The target was the gp53-like domain-containing protein from Enterobacteriaceae.

Target sequence: MSAFASGSGYQKLPGGYILQWGSANAGNSASTGISNTFPIPFPSGIIIITTGQIDPSYTSAQQPAAVGISSPTLTGFIAKSAAANTDAFNYLAIGY

Starting nanobody sequence (both chains numbered sequentially): EVQLVESGGGLVQAGGSLRLSCVASGITFEENIMAWYRQPPGNERDWVATIFDDTLRYADSVKGRFTVSRDNAKNTLYLQMNSLEPEDTATYYCWDVDDDIWGQGTLVTVSS

Structure prediction before any mutation:
Amino acid sequence: MSAFASGSGYQKLPGGYILQWGSANAGNSASTGISNTFPIPFPSGIIIITTGQIDPSYTSAQQPAAVGISSPTLTGFIAKSAAANTDAFNYLAIGY
Amino acid sequence: EVQLVESGGGLVQAGGSLRLSCVASGITFEENIMAWYRQPPGNERDWVATIFDDTLRYADSVKGRFTVSRDNAKNTLYLQMNSLEPEDTATYYCWDVDDDIWGQGTLVTVSS
């Protein structure tokens, strides 16, 4: 089975694990967060979700705000940023 | 219209065996991730088994007793359940994970 080769997708791994990635949005610091959906559901469980910031304005004086993941389910997760505005980020998830 | 239809459930005595079938129509699931879940009376759905490509995974509670397989020519997913115990009583559902489609379920009752 082929993985999708776009900005989001998934890939089957040996041993019944699934690697998923994509772009996501985090709600601002005053919000309850934004729901994001994996390309496909995980069949039975999630091991880890990790994030990477998309911020082309990185400087030593202006760093990206932290993004928190909450409420993970087999279909997705809620994300919230410490920033005053909504914040885009990339994620990588591994599960089964 | 895409549908998954389970069958093969019924009443069986402890120690017995059943084979469940899940027939897909409207899609070909050959390369899809497929799973079996079960819902015991009054409880949430629990994962039972997953199959994709040649990889098989099983919940610890059924490992060694249940076997998942598929026949792509018949577009059918199977669950062979051996050495059944009363704790295996549940409605069993098949799930096409890639398409996020569930069947309607088939009831399995294991009597002591």

All structures and effects on binding below were computed, not measured, and reflect how a structure prediction model judged the interface.

## Step 1: positions 50 and 52

The model suggested that Thr50→Asn with Phe52→Tyr, both in the binder's CDR2, hindered recognition of the target. In the starting design, Thr50 lay against target Pro43, and Phe52 against target Lys12, Gly16 and Ile18. Both substitutions added polarity at largely nonpolar contacts, a possible cost, but the variant could not be placed reliably and the starting design remained the lead.

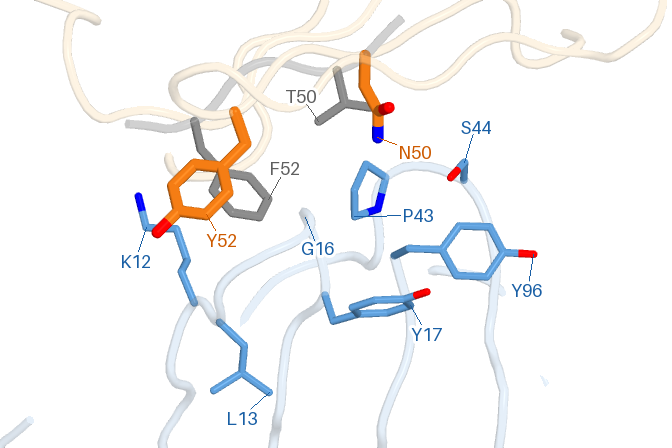
Phe52→Tyr and Thr50→Asn near target Lys12, Gly16 and Pro43, with old side chains gray, new ones orange and target residues blue. In every panel, a dashed line is a polar contact in that particular model; the text goes by what most predictions agree on, which may be fewer bonds.

## Step 2: positions 53 and 55

Asp53→Gln with Thr55→Ile, also in CDR2, greatly reduced predicted binding relative to the current lead. Asp53 had made no consistent contact, while Thr55 rested on target Gly15 and Gly16. The pair removed a negative charge and a hydroxyl, but with no dependable model of the complex, the cause stayed unclear.

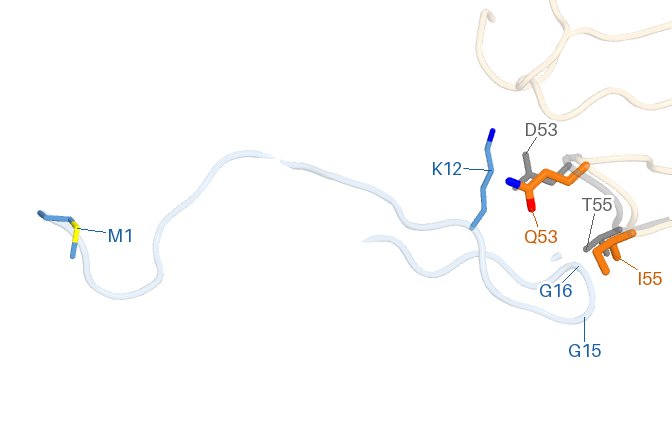
Thr55→Ile and Asp53→Gln with target Lys12, Gly15 and Gly16.

## Step 3: positions 53, 55 and 97

The variant with Asp53→Glu, Thr55→Leu and Val97→Ser was predicted to bind far less tightly than the current lead. Its position on the target was uncertain. Val97, in CDR3, had covered target Pro41 and Pro43, whose nonpolar rings would be expected to suit serine poorly, although the two larger CDR2 side chains may also have contributed.

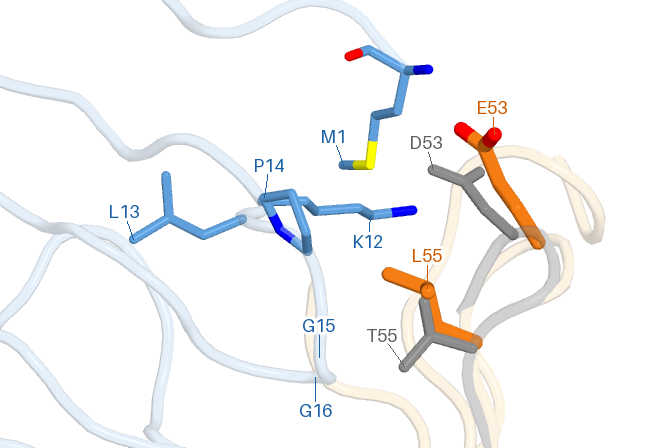
Thr55→Leu and Asp53→Glu, overlaid on the earlier design's pose, near target Lys12, Gly15 and Gly16.

## Step 4: position 52

Carrying Phe52→Leu, the modelled complex appeared more stable than that of the current lead. Leucine kept phenylalanine's contacts with target Lys12, Gly16 and Ile18, so an aromatic ring was not needed there. A smaller, more flexible hydrophobic side chain may have fitted this surface more comfortably. The variant became the lead.

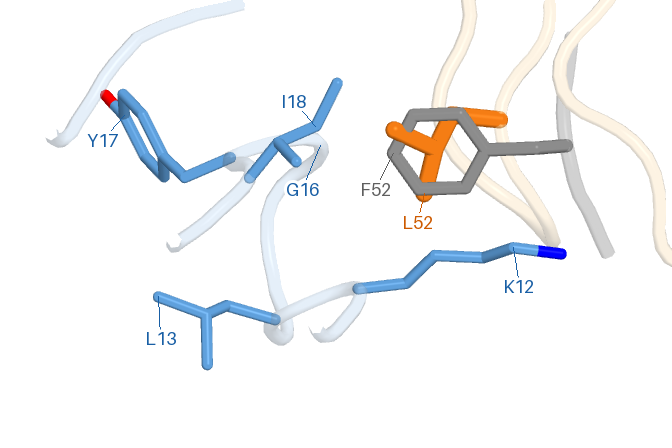
Phe52→Leu beside target Lys12, Gly16 and Ile18.

## Step 5: position 52

According to the model, Leu52→Asp severely hindered recognition of the target. No credible binding arrangement emerged. Aspartate resembles leucine in shape but is charged, so this site probably called for nonpolar contact with target Gly16, Ile18 and the hydrocarbon stem of Lys12, despite that lysine's positive charge. Leu52 was retained.

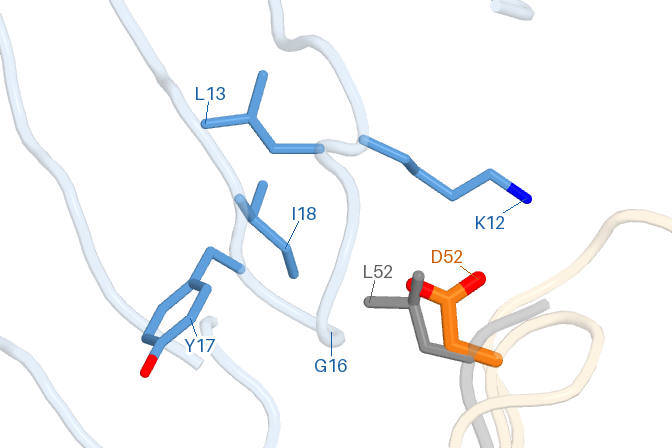
Leu52→Asp with target Lys12, Gly16 and Ile18.

## Step 6: positions 33 and 98

Ile33→Leu in CDR1 with Asp98→Phe in CDR3 sharply lowered predicted binding. Ile33 had sat against target Lys12, Ile18 and Pro43, and Asp98 had hydrogen-bonded to target Tyr10. A phenylalanine side chain cannot form that bond, and leucine branches differently from isoleucine. Either could have mattered, and the variant's placement was too uncertain to tell.

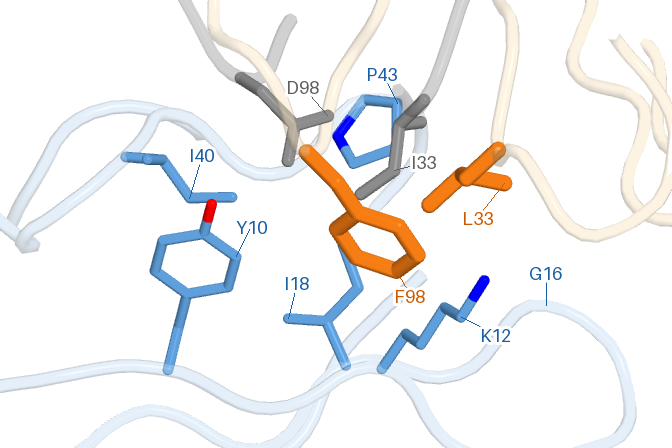
Ile33→Leu and Asp98→Phe near target Tyr10, Lys12, Ile18 and Pro43.

## Step 7: positions 55 and 100

With Thr55→Tyr and Asp100→Asn, the binder was expected to hold the target more tightly than the current lead did. Tyr55 kept the contacts with target Gly15 and Gly16, reached Pro14 and hydrogen-bonded to the Gly15 backbone, which glycine's lack of a side chain leaves accessible. Asn100, in CDR3, met target Pro41 as aspartate had. The broader contact at position 55 was a plausible but unisolated explanation, and both substitutions were carried forward.

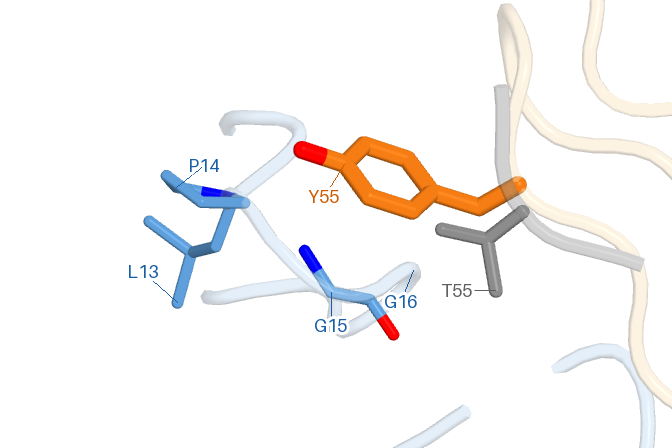
Thr55→Tyr alongside target Pro14, Gly15 and Gly16.

## Step 8: positions 29, 52 and 55

With Phe29→Val, Leu52→Val and Tyr55→Thr, the computed complex appeared more stable than that of the current lead. Position 29, in CDR1, made no lasting contact before or after. Val52 still met target Lys12 and Gly16 but no longer Ile18, and the restored Thr55 gave up target Pro14 and the hydrogen bond to Gly15. Elsewhere, binder Asp98 gained packing against target Tyr10.

Contacts at the substituted positions thus shrank and did not explain the gain. The new lead carried Val29, Val52, Thr55 and Asn100.

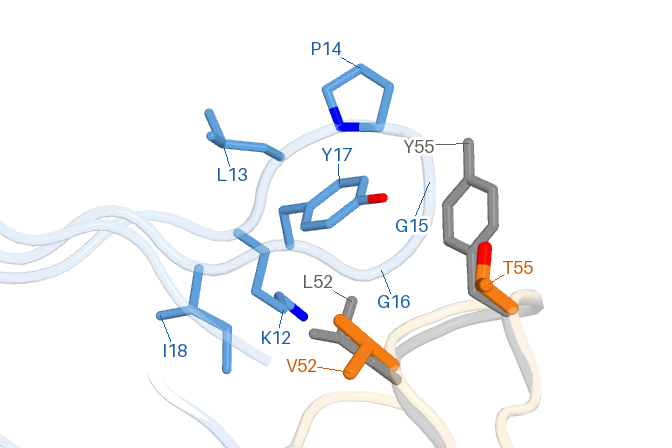
Tyr55→Thr and Leu52→Val with target Lys12, Pro14, Gly15, Gly16 and Ile18.

## Step 9: positions 52 and 100

The model indicated that Val52→Tyr with Asn100→Asp strongly impaired recognition. Tyr52 added contact with target Leu13 and hydrogen bonds to the backbone of Lys12 and Leu13, while Asp100 stayed on target Pro41. However, binder Asp53 lost the salt bridge and packing it had with target Lys12 in the lead, and binder Val97 left Pro41. Binder Asp98 paired with Lys12 instead. The bulky ring may have disturbed its neighbours at a cost the new bonds could not repay.

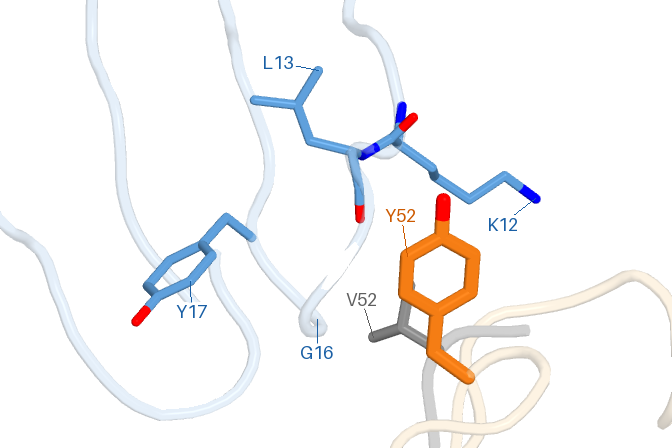
Val52→Tyr next to target Lys12, Leu13 and Gly16.

## Step 10: positions 55 and 97

Thr55→Pro with Val97→Ala cut predicted binding well below that of the current lead. Pro55 kept target Gly15 but lost Gly16. Ala97 only grazed target Ile40 and Pro41, where valine had covered Pro41 and Pro43. Alanine was probably too short for that surface, and proline may also have constrained the CDR2 backbone.

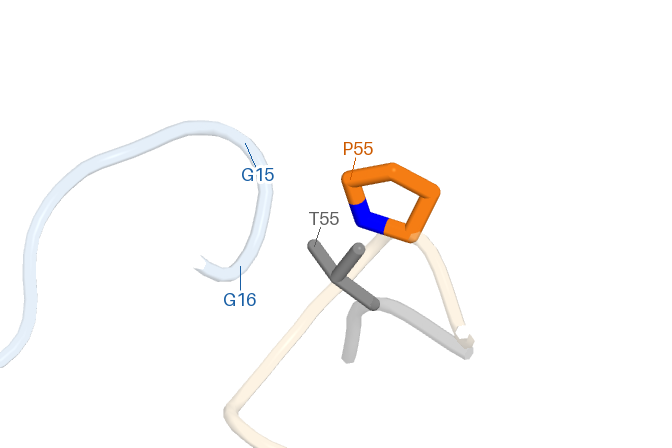
Thr55→Pro with target Gly15 and Gly16.

## Step 11: positions 33 and 95

The binder bearing Ile33→Glu and Trp95→Val was modelled as binding much less tightly than the current lead. The model could not settle on a placement for it. Glutamate brought a charge to the site where Ile33 had met target Lys12 and Ile18, and valine removed the broad CDR3 ring that had lain across target Pro41 and Pro43. Both plausibly eroded hydrophobic contact.

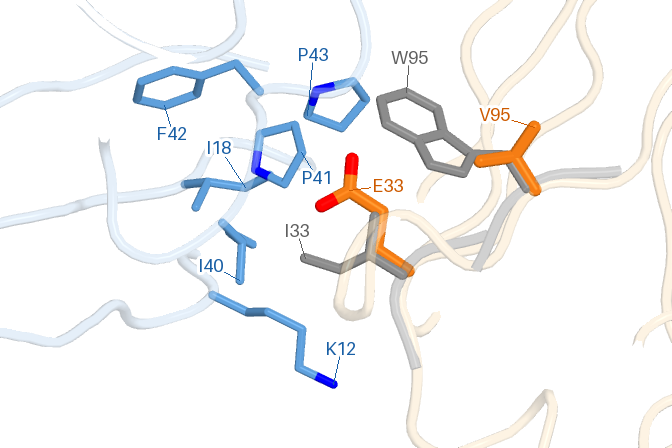
Ile33→Glu and Trp95→Val, overlaid on the earlier design's pose, with target Lys12, Ile18, Pro41 and Pro43.

## Step 12: position 97

Carrying Val97→Phe, the predicted complex appeared far less stable than that of the current lead. The ring kept target Pro43 and reached Tyr10, Ile18 and Ile40, but left Pro41. Binder Trp47, Trp95 and Asp98 also gained contacts, whereas binder Arg57 lost its hydrogen bond and packing with target Tyr17, and binder Asn100 lost target Pro41. Such widespread changes suggested that the larger side chain had shifted the binder out of a better fit.

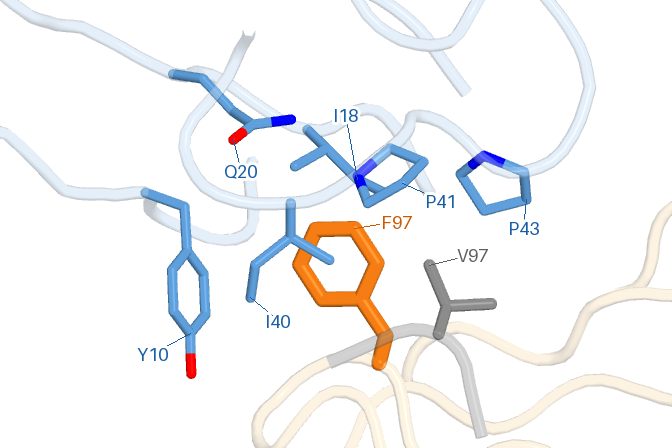
Val97→Phe among target Tyr10, Ile18, Ile40, Pro41 and Pro43.

## Step 13: position 100

The model suggested that Asn100→Asp had essentially no effect on recognition. Both side chains rested against target Pro41, so the charge seemed unimportant there, and the lead kept Asn100. This result pointed to Val52→Tyr as the source of the loss in step 9 and, less directly, to Thr55→Tyr as the source of the gain in step 7.

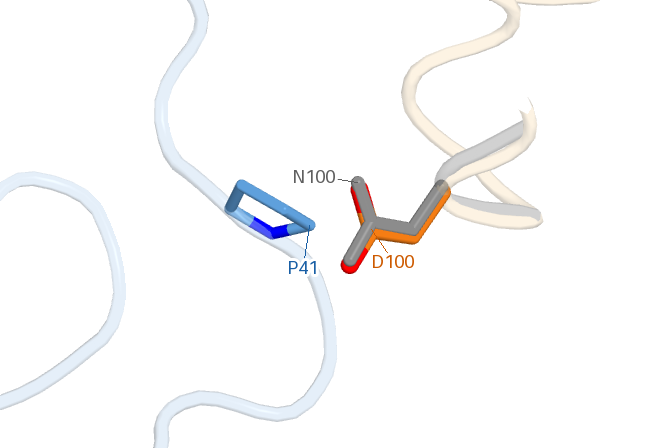
Asn100→Asp beside target Pro41.

## Step 14: positions 31 and 98

Glu31→Leu in CDR1 with Asp98→Lys reduced predicted binding relative to the current lead. Glu31 had formed a backbone hydrogen bond with target Lys12, which Leu31 only brushed. Lys98 stayed against target Tyr10 but lost the hydrogen bond to it. Binder Ile33 picked up target Pro43, apparently too little to offset the lost polar contacts or the more positive charge near Lys12.

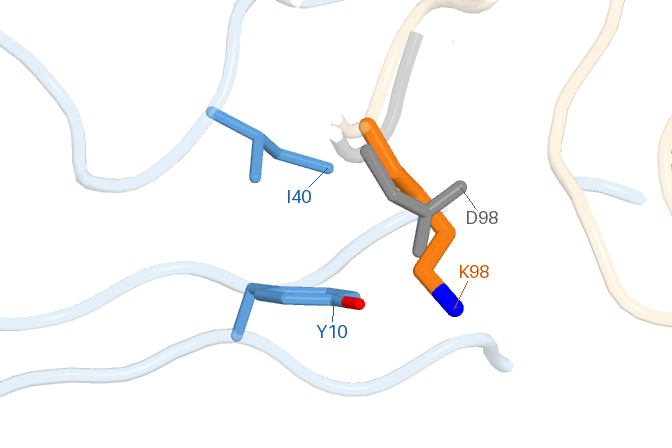
Asp98→Lys with target Tyr10 and Ile40.

## Step 15: positions 52 and 98

The variant combining Val52→Glu and Asp98→Leu was expected to bind far more weakly than the current lead. Its bound position remained unresolved. Glutamate placed an acid at the nonpolar contact with target Lys12 and Gly16, echoing step 5, while the leucine side chain could not hydrogen-bond to target Tyr10.

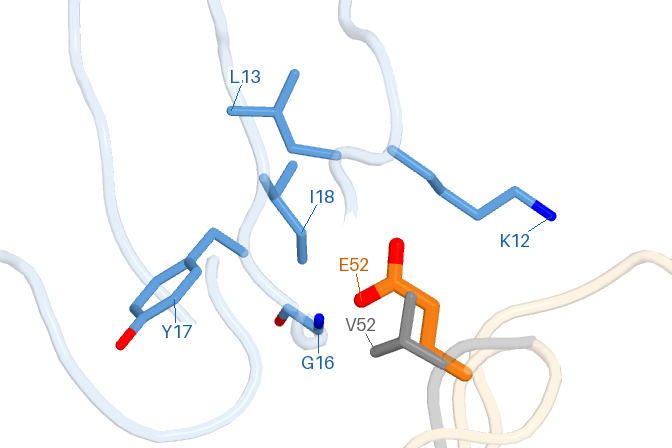
Val52→Glu, overlaid on the earlier design's pose, near target Lys12, Gly16 and Ile18.

## Step 16: positions 57, 97 and 98

With Arg57→Lys, Val97→Pro and Asp98→Leu, the modelled complex appeared much less stable than that of the current lead. It yielded no trustworthy geometry. Arg57, in CDR2, had hydrogen-bonded to target Tyr17 and lain against Tyr17 and Tyr96. Lysine kept the charge but lacked the flat guanidinium group that suits aromatic rings. The CDR3 substitutions also put contacts with target Pro41, Pro43 and Tyr10 at risk, so no single cause could be assigned.

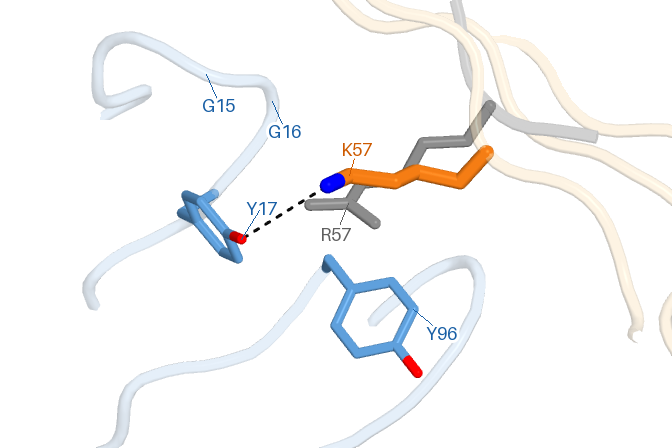
Arg57→Lys with target Tyr17 and Tyr96.

## Step 17: positions 53, 97 and 100

In the model, Asp53→Asn, Val97→Ile and Asn100→Glu together greatly hindered recognition. Asn53 still touched target Lys12 but exchanged the salt bridge for a hydrogen bond to the target Leu13 backbone. Ile97 kept target Pro43 and moved from Pro41 to Ile40, while Glu100 remained on Pro41. Binder Arg57 lost target Tyr17, and binder Trp95 lost Pro43. The missing charge pair and added bulk at position 97, which recalled step 12, were both plausible causes.

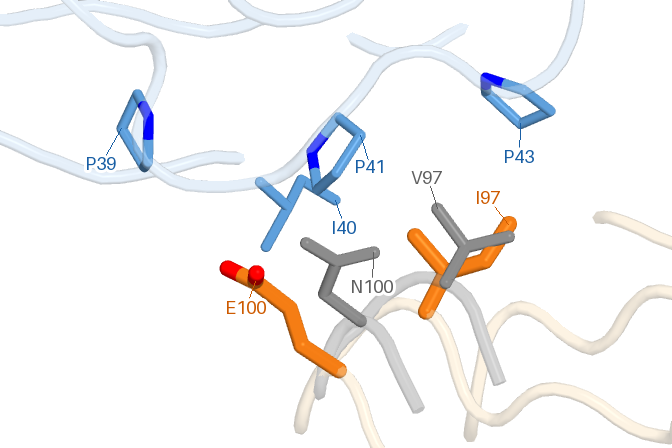
Val97→Ile and Asn100→Glu near target Ile40, Pro41 and Pro43.

## Step 18: positions 52, 55 and 98

Val52→Arg, Thr55→Ile and Asp98→Leu lowered predicted binding by a large margin. The variant could not be positioned with confidence. Arginine may have crowded the Val52 site and been repelled by target Lys12. The other substitutions removed the hydroxyl beside target Gly15 and Gly16 and the side-chain hydrogen-bonding partner for target Tyr10.

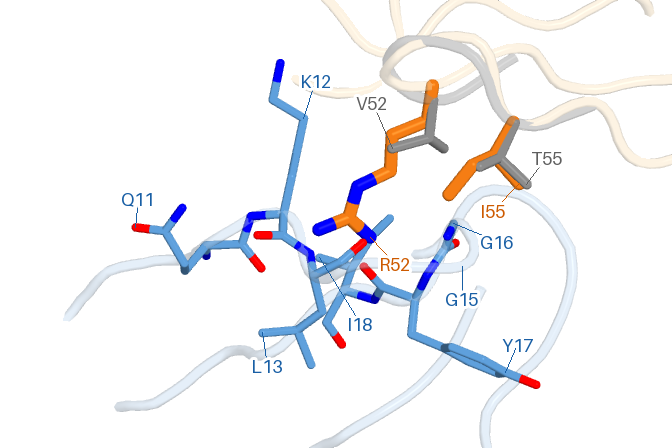
Val52→Arg and Thr55→Ile, overlaid on the earlier design's pose, with target Lys12, Gly15 and Gly16.

## Step 19: positions 53, 57 and 95

The binder with Asp53→Gly, Arg57→Leu and Trp95→Tyr was predicted to bind far less tightly than the current lead. No reliable complex was obtained. The substitutions removed the groups that had paired with target Lys12 and hydrogen-bonded to target Tyr17, and shrank the ring over target Pro41 and Pro43. Their individual costs could not be separated.

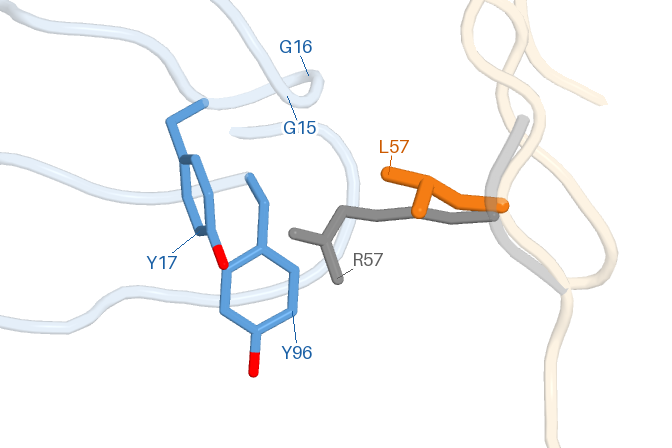
Arg57→Leu, overlaid on the earlier design's pose, beside target Tyr17 and Tyr96.

## Final design and the target's preferences

The best design overall was the lead from step 8, which differed from the start by Phe29→Val, Phe52→Val and Asp100→Asn. Its predicted binding was far better than that of the starting design, and its interface was modelled with confidence.

Final sequence: EVQLVESGGGLVQAGGSLRLSCVASGITVEENIMAWYRQPPGNERDWVATIVDDTLRYADSVKGRFTVSRDNAKNTLYLQMNSLEPEDTATYYCWDVDDNIWGQGTLVTVSS

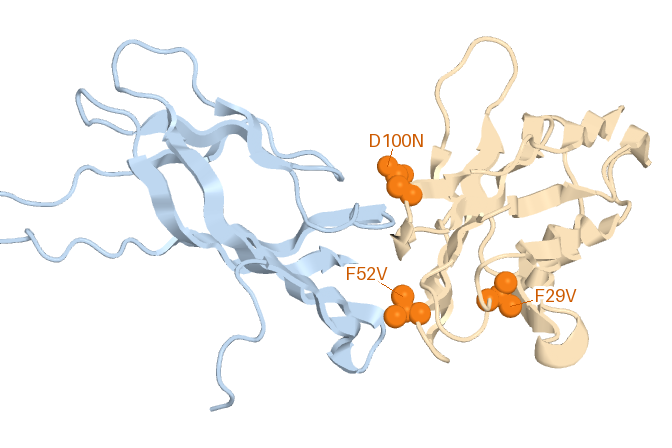
The final complex, with the target pale blue, the binder pale orange and side chains that differ from the start as orange spheres.

Around target Lys12, Gly16 and Ile18, the predictions favored a compact hydrophobic residue, leucine or valine, at binder position 52, with Ile33 alongside and Asp53 pairing with the lysine. Threonine and tyrosine at binder position 55 both featured in leads, resting on target Gly15 and Gly16.

Over target Pro41 and Pro43, they favored the broad ring of binder Trp95 next to the small, branched Val97, while position 100 accepted asparagine or aspartate. Binder framework residues Tyr37 and Trp47, never varied, met the target Pro43 backbone and Ser44, respectively, and binder Thr50 also touched Pro43. Polar anchoring came from binder Glu31 to target Lys12, binder Arg57 to target Tyr17 and binder Asp98 to target Tyr10. Positions 31, 33, 50, 53, 57, 95 and 98 were changed only in combinations, so the case for keeping them was indirect.

The predictions argued most clearly against aspartate or tyrosine at binder position 52 and phenylalanine at 97, and more tentatively against any other charge at 52 or any departure from valine at 97. They favored side chains sized to preserve the surrounding contacts over larger ones that added contacts while displacing their neighbours.